# Antibody variants against a loop surface of a bacterial DUF433 protein

The site on this bacterial DUF433 domain-containing protein posed a mixed chemical problem. Its loops placed acidic and basic side chains beside nonpolar ones, so an antibody Fv had to cover hydrophobic surface while compensating any charges it shielded from water.

Target sequence: MTDREGKRRIVSDPEIRFGKPSVRGTRIAVEDILRMASQGQSIADVLAQYPNLSKEDVLAAHEFAADHIRDAFSSRPEAAE

Starting Fv: VH: QVQLQESGPGLVKPSETLSLTCTVSGFSVSGSDLHWVRQAPGKGLEWLGVIANPDDAYYNTPFTSRLTISVDTSKNQFSLKLSSVTAADTAVYYCARLNDKGDMHWGQGTLVTVSS VL: EIVLTQSPDFQSVTPKEKVTITCRASQSVSKYLHWYQQKPDQSPKLLIKHASTLLSGIPSRFSGSGSGTDFTLTINSLEAEDAATYYCQQRKSSLSTFGQGTKLEIK

A model of the two together, with the target as the first chain:
Amino acid sequence: MTDREGKRRIVSDPEIRFGKPSVRGTRIAVEDILRMASQGQSIADVLAQYPNLSKEDVLAAHEFAADHIRDAFSSRPEAAE
Amino acid sequence: QVQLQESGPGLVKPSETLSLTCTVSGFSVSGSDLHWVRQAPGKGLEWLGVIANPDDAYYNTPFTSRLTISVDTSKNQFSLKLSSVTAADTAVYYCARLNDKGDMHWGQGTLVTVSS
Amino acid sequence: EIVLTQSPDFQSVTPKEKVTITCRASQSVSKYLHWYQQKPDQSPKLLIKHASTLLSGIPSRFSGSGSGTDFTLTINSLEAEDAATYYCQQRKSSLSTFGQGTKLEIK
């Protein structure tokens, strides 16, 4: 998912959150956003806690995680049950 | 202006826990990568660990069983606890902060001596 | 663990000479290699970040180059105040490491 300038919203920098996927220009990691969702918090709750995020940033974090799960599943040994 | 200052006892007995606090100003401990580094007398720099938030800390391999780094956001401080110390843990201990531009700012260091 | 090996360990240097210090990483650290200066009884001071970016206030006689595994710190015309110990640091891994240090003394 990209911003209005075509730049990726989720980036990895070894010197930001130890290379964890994070929202560009912030130190907010994809896993932080997913943790809030797992605790029952809404997108509005996330934006209230992190006012420098946009709704598109939060959606990009969920999309990134979904894509990562798909890629990991696709690369597993075929004999998996 | 970014400043970091280490504080704690300068003398610790063997087998006890070394405990240091880094008090900071000019930035928030929230949203920073916060490091501890030490230097034994006459020796090189040894990286100890880093914390970004309570659930997000990494420790140098020899210290994983003895070292805890923690953050107190209400006091704008972070701390180091190193358990079961020996004379080999005698060193100058530095706290440091890495910002989002790759700049590292260091405290002045505090000598901790482990002796009976 | 990413091991950083500096060379030389020690060098006695005449003022105005060009000094070269190397840092070799056991695996690629990309550009995430940084250089520090430490004078006796002082905290380390960051000179160069990301292999080649000189920090504000650092004299232009200092420069850094390299990427991946081989890195160089250069002092083009040594000044007396440059007598110090120099360290490289990698921040590619979440487990950061320092080189063993290079001590420069004035001859």

All structures and binding outcomes were computer predictions, and none was measured. Binder residues carry H: (heavy chain) or L: (light chain) and are numbered sequentially along each chain; target residues have no prefix. Each variant was built from the incumbent, the best design up to that point, and compared with it.

In the starting model, the light chain and H:Leu98 surrounded Glu15, CDR-H2 and L:Ser94 lay against Phe18, and heavy-chain aspartates paired with Arg17, Lys20 and Arg27.

## L:Y32I

Weaker binding was computed for L:Y32I. In CDR-L1, L:Tyr32 had rested against Pro14 and Glu15. The variant could not be placed reliably on the target, but a branched isoleucine was probably a poor substitute for a flat ring beside proline.

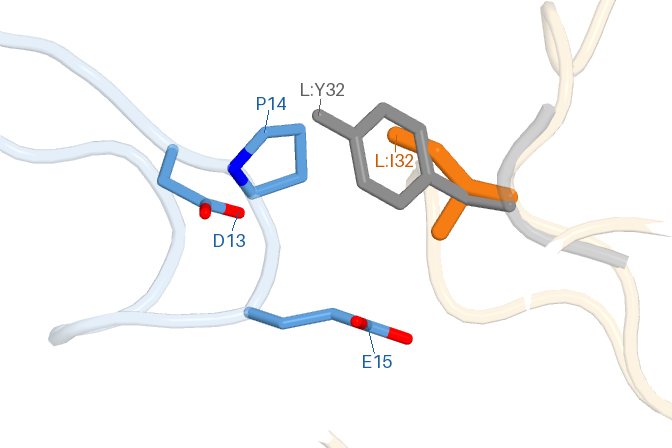
L:Y32I overlaid on the earlier pose, with the old side chain gray, the new one orange, and target Asp13, Pro14 and Glu15 blue. In every panel, a dashed line is a polar contact in that particular model; a bond that most other predictions lack is treated as absent in the text.

## H:Y58N and L:R91Y

With H:Y58N and L:R91Y together, predicted affinity fell far below the incumbent's. H:Tyr58 in CDR-H2 had contacted Phe18, and L:Arg91 in CDR-L3 had formed a salt bridge with Glu15. No dependable pose emerged. Loss of the charge pair was a plausible cause, although the two mutations were not separated.

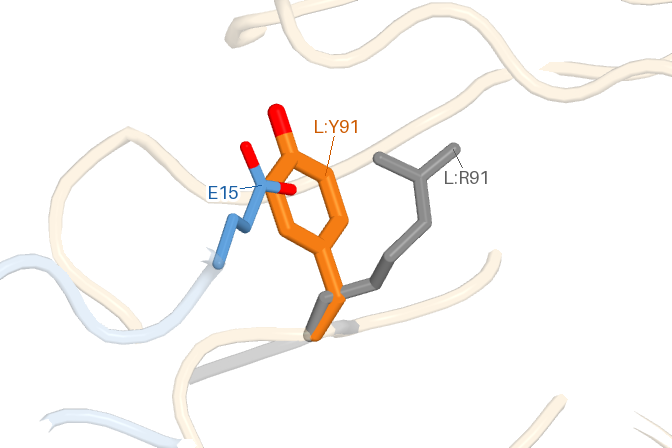
L:R91Y and target Glu15, overlaid on the earlier pose.

## H:A52M

Against the incumbent, H:A52M lost on predicted affinity. The methyl group of H:Ala52 in CDR-H2 had sat against Phe18. The new geometry was uncertain, but methionine may have been too long for the available space.

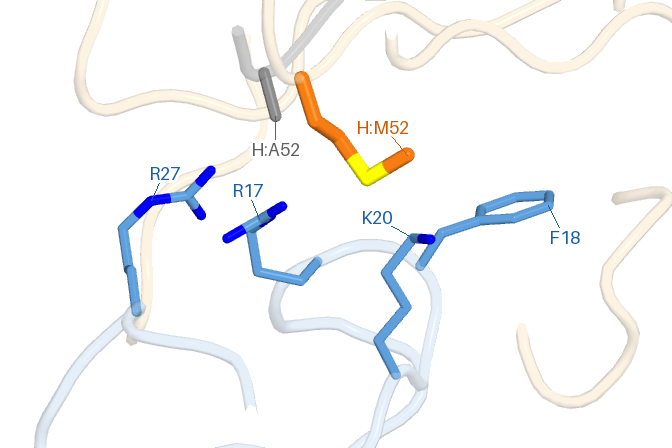
H:A52M with target Arg17, Phe18, Lys20 and Arg27.

## L:Y32N

The calculation for L:Y32N gave much weaker binding and no trustworthy pose. Small, polar asparagine fared worse than isoleucine, suggesting that the surface formed by Pro14 and Glu15 needed broad, largely nonpolar cover.

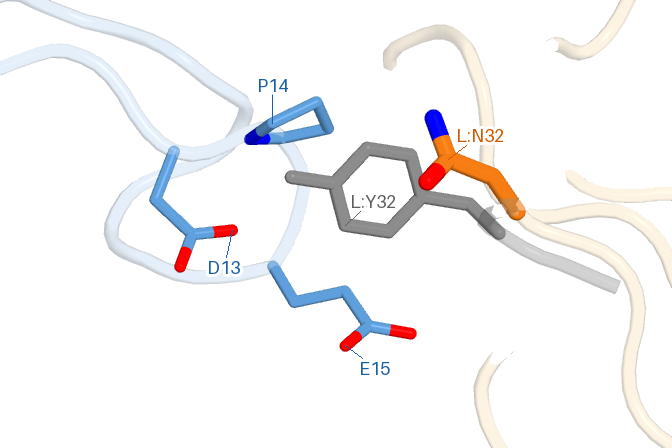
L:Y32N overlaid on the earlier pose, with target Asp13, Pro14 and Glu15.

## H:D100L

H:D100L raised predicted affinity relative to the incumbent. In CDR-H3, H:Asp100 had only grazed Ile16, whereas leucine lay against Ile16, Thr26 and Arg27. It probably covered their nonpolar atoms without the cost of desolvating a carboxylate. This variant became the incumbent.

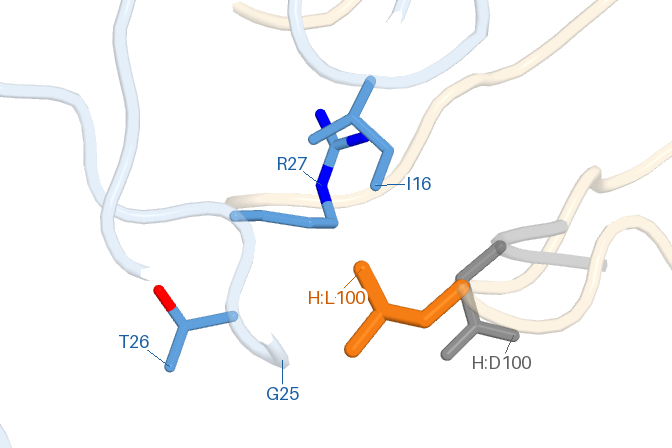
H:D100L with target Ile16, Gly25, Thr26 and Arg27.

## L:R91H

The L:R91H variant lost heavily to the incumbent on modelled affinity, and its placement was unresolved. Histidine, shorter than arginine and mostly neutral at physiological pH, was unlikely to preserve the salt bridge to Glu15.

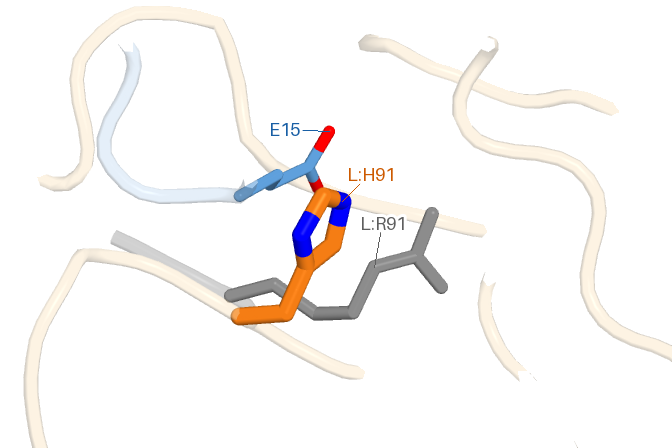
L:R91H and target Glu15, superposed on the earlier pose.

## H:Y58F

Computed binding was essentially unaltered by H:Y58F. Phenylalanine kept the contact with Phe18, so the tyrosine hydroxyl appeared dispensable. H:Asp33 gained a hydrogen bond to the Arg17 backbone, with no evident net benefit, and the mutation was not retained.

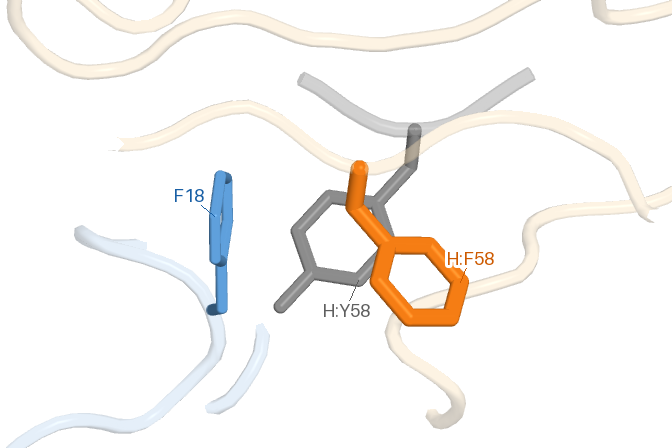
H:Y58F with target Phe18.

## H:G31Q and H:L100N

Combining H:G31Q with H:L100N lowered predicted affinity. In CDR-H1, the backbone hydrogen bond between H:Gly31 and Arg27 gave way to a marginal contact from glutamine. H:Asn100 still met Ile16 and hydrogen-bonded to Arg27, but lacked leucine's packing against Thr26 and Arg27. Either mutation could have caused the decline.

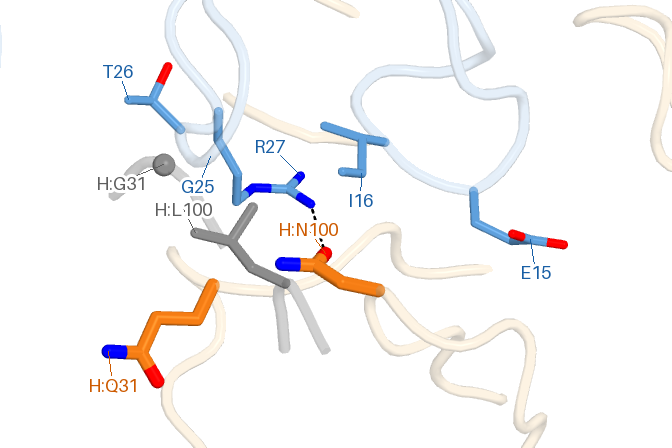
H:L100N and H:G31Q with target Glu15, Ile16, Gly25, Thr26 and Arg27.

## H:S32A and H:Y58S

The variant carrying H:S32A and H:Y58S roughly tied with the incumbent on predicted affinity and was not kept. Alanine gave up the faint Arg27 contact of H:Ser32 in CDR-H1, H:Ser58 still reached Phe18, and H:Asp56 came near the like-charged Glu31. Unless opposing effects cancelled, H:58 did not need an aromatic ring.

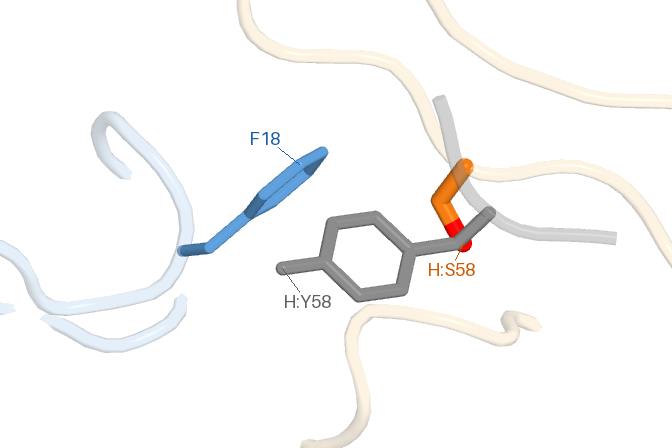
H:Y58S with target Phe18.

## H:D33E

For H:D33E, computed binding was weaker. The longer CDR-H1 side chain kept the salt bridge to Arg27 and added packing against it. Elsewhere, H:Ala52 met Arg17, H:Asn53 hydrogen-bonded to Asp32 and H:Asp55 paired with Arg35, but H:Leu100 lost Ile16. The extra methylene may have shifted the interface into a less favorable fit despite the new contacts.

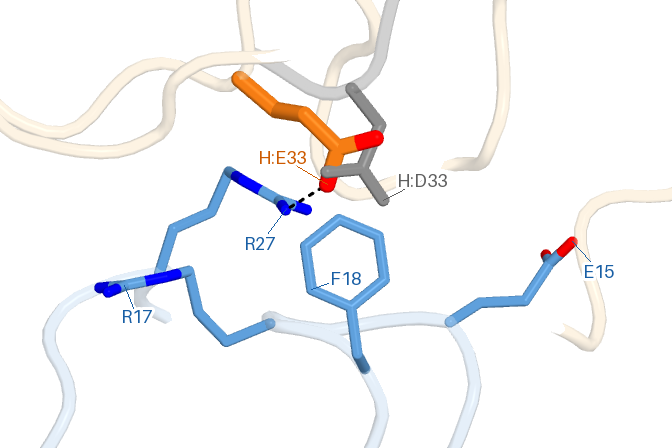
H:D33E with target Glu15, Arg17, Phe18 and Arg27.

## H:Y58R

Relative to the incumbent, H:Y58R increased predicted affinity. Arginine lay against Phe18 as tyrosine had, while H:Ala52 gained a backbone hydrogen bond to Arg27 and H:Asp56 lost its salt bridge to Arg17. A cation–π interaction with Phe18 could explain an advantage over the neutral residues tried here, though the contacts did not establish one. The mutation joined H:D100L in the incumbent.

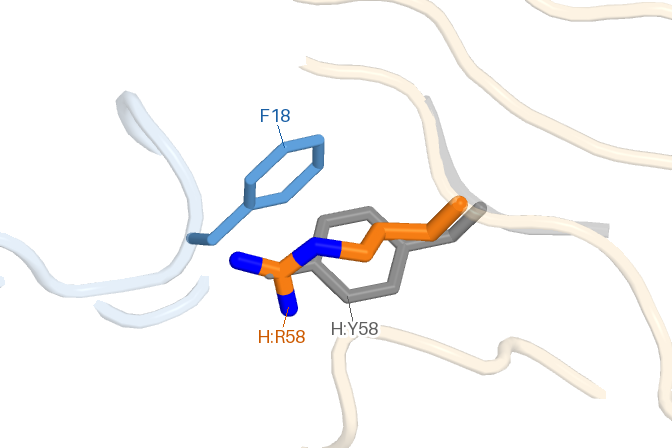
H:Y58R with target Phe18.

## H:D56F

H:D56F lost to the new incumbent on modelled affinity. In CDR-H2, H:Asp56 had contacted Phe18 and paired with Lys20; phenylalanine lost the salt bridge and only brushed Phe18. H:Asp55 engaged Arg17 and Phe18, and the backbone hydrogen bond to Arg27 passed from H:Ala52 to H:Asn53, but these adjustments apparently did not compensate.

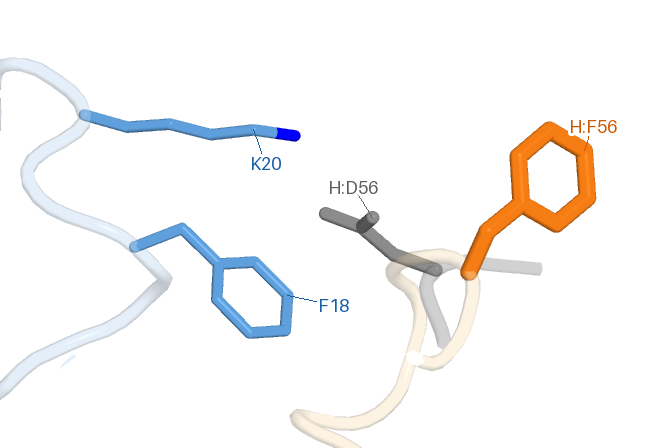
H:D56F with target Phe18 and Lys20.

## H:G31D and L:R91L

Far weaker binding was computed for H:G31D with L:R91L, and the complex had no reliable geometry. H:Gly31 had only skimmed Arg27 in the incumbent, whereas L:Arg91 had paired with Glu15. Leucine's lack of charge was the likelier cause, given the earlier L:91 variants, but was not tested alone.

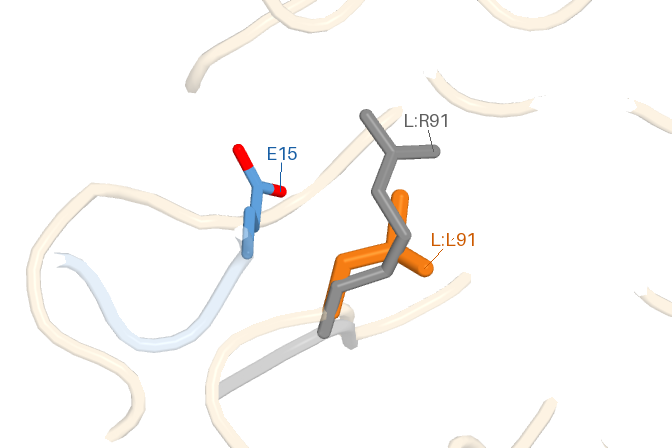
L:R91L and target Glu15, overlaid on the earlier pose.

## H:L98F

H:L98F reduced predicted affinity relative to the incumbent. Both side chains at this CDR-H3 position rested against Glu15, so the contacts did not explain the difference. The larger ring may have crowded the glutamate's polar partners.

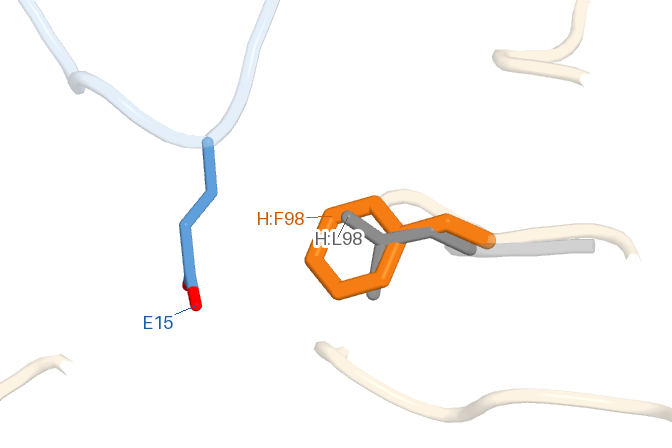
H:L98F with target Glu15.

## L:R91W

Against the incumbent, L:R91W lost by a wide margin on predicted affinity, and no credible pose was found. Tryptophan offered bulk and a hydrogen-bond donor but no charge, again suggesting that Glu15 needed a cation.

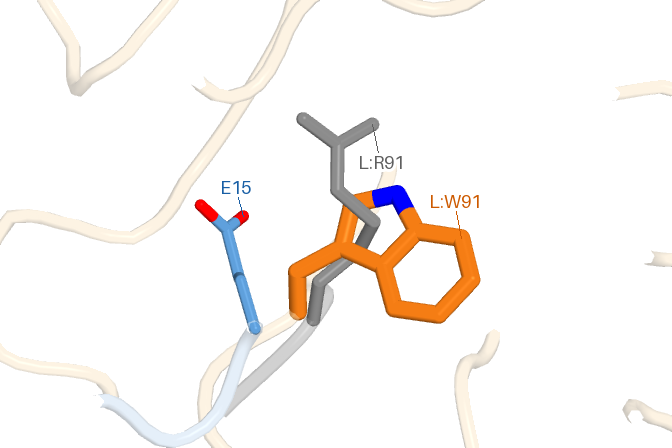
L:R91W and target Glu15, superposed on the earlier pose.

## H:G31D and H:N53D

For H:G31D with H:N53D, computed binding was tighter. H:Asp31, like glycine, made little contact with Arg27. In CDR-H2, H:Asn53 had scarcely reached Arg17, whereas aspartate formed salt bridges with Arg17 and Lys20. H:Asp33 also gained a hydrogen bond to the Arg17 backbone. The new charge pairs offered a plausible explanation, but neither mutation was isolated. Both were carried forward.

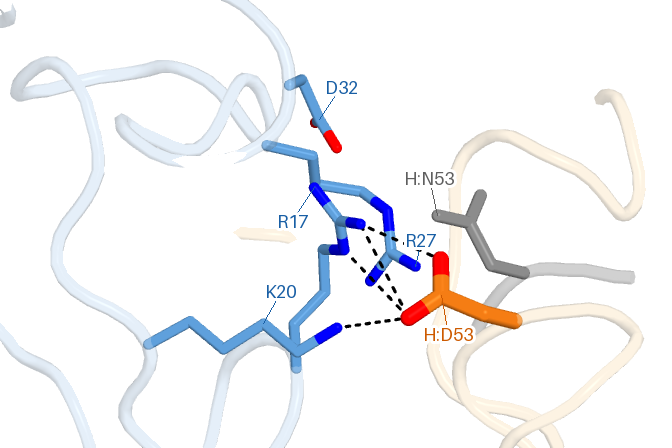
H:N53D with target Arg17, Lys20, Arg27 and Asp32.

## H:G31D, H:N53D, H:Y58R and H:D100L combined

The best design overall carried these four heavy-chain mutations. It was predicted to bind far more tightly than the starting Fv, through a confidently modelled interface.

Final Fv: VH: QVQLQESGPGLVKPSETLSLTCTVSGFSVSDSDLHWVRQAPGKGLEWLGVIADPDDARYNTPFTSRLTISVDTSKNQFSLKLSSVTAADTAVYYCARLNLKGDMHWGQGTLVTVSS VL: EIVLTQSPDFQSVTPKEKVTITCRASQSVSKYLHWYQQKPDQSPKLLIKHASTLLSGIPSRFSGSGSGTDFTLTINSLEAEDAATYYCQQRKSSLSTFGQGTKLEIK

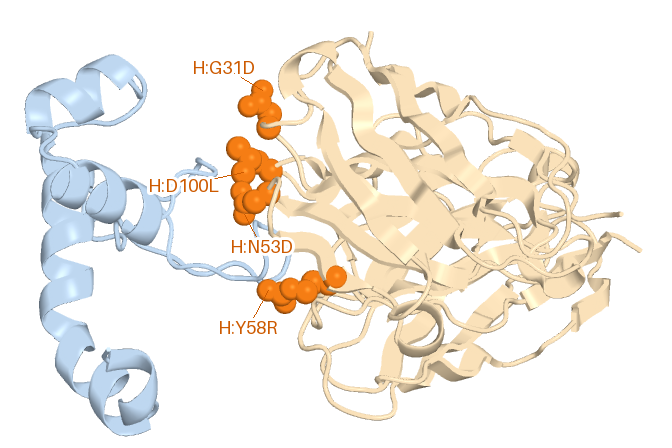
The final complex, with the target pale blue, the binder pale orange and the side chains that differ from the start as orange spheres.

## What the target asked of a binder

Around Glu15, the predictions favored arginine at L:91, supported by hydrogen bonds from L:His34 and L:His50, which were never varied. Every variant lacking that arginine fared far worse. Tyrosine was preferred at L:32, over Pro14 and Glu15, and leucine at H:98.

Toward the basic residues, the predictions favored short acidic side chains: H:Asp33 for Arg27, H:Asp56 for Lys20, and probably H:Asp53, tested only alongside H:Asp31, for Arg17 and Lys20. Leucine at H:100 suited the patch formed by Ile16, Thr26 and Arg27. Beside Phe18, a small residue was preferred at H:52, while H:58 tolerated several side chains and did best with arginine.

The predictions argued against neutralizing L:91 or H:56, removing the ring at L:32, and enlarging H:33, H:52 or H:98. Matching charge and size to each patch appeared to matter more than adding bulk or contacts.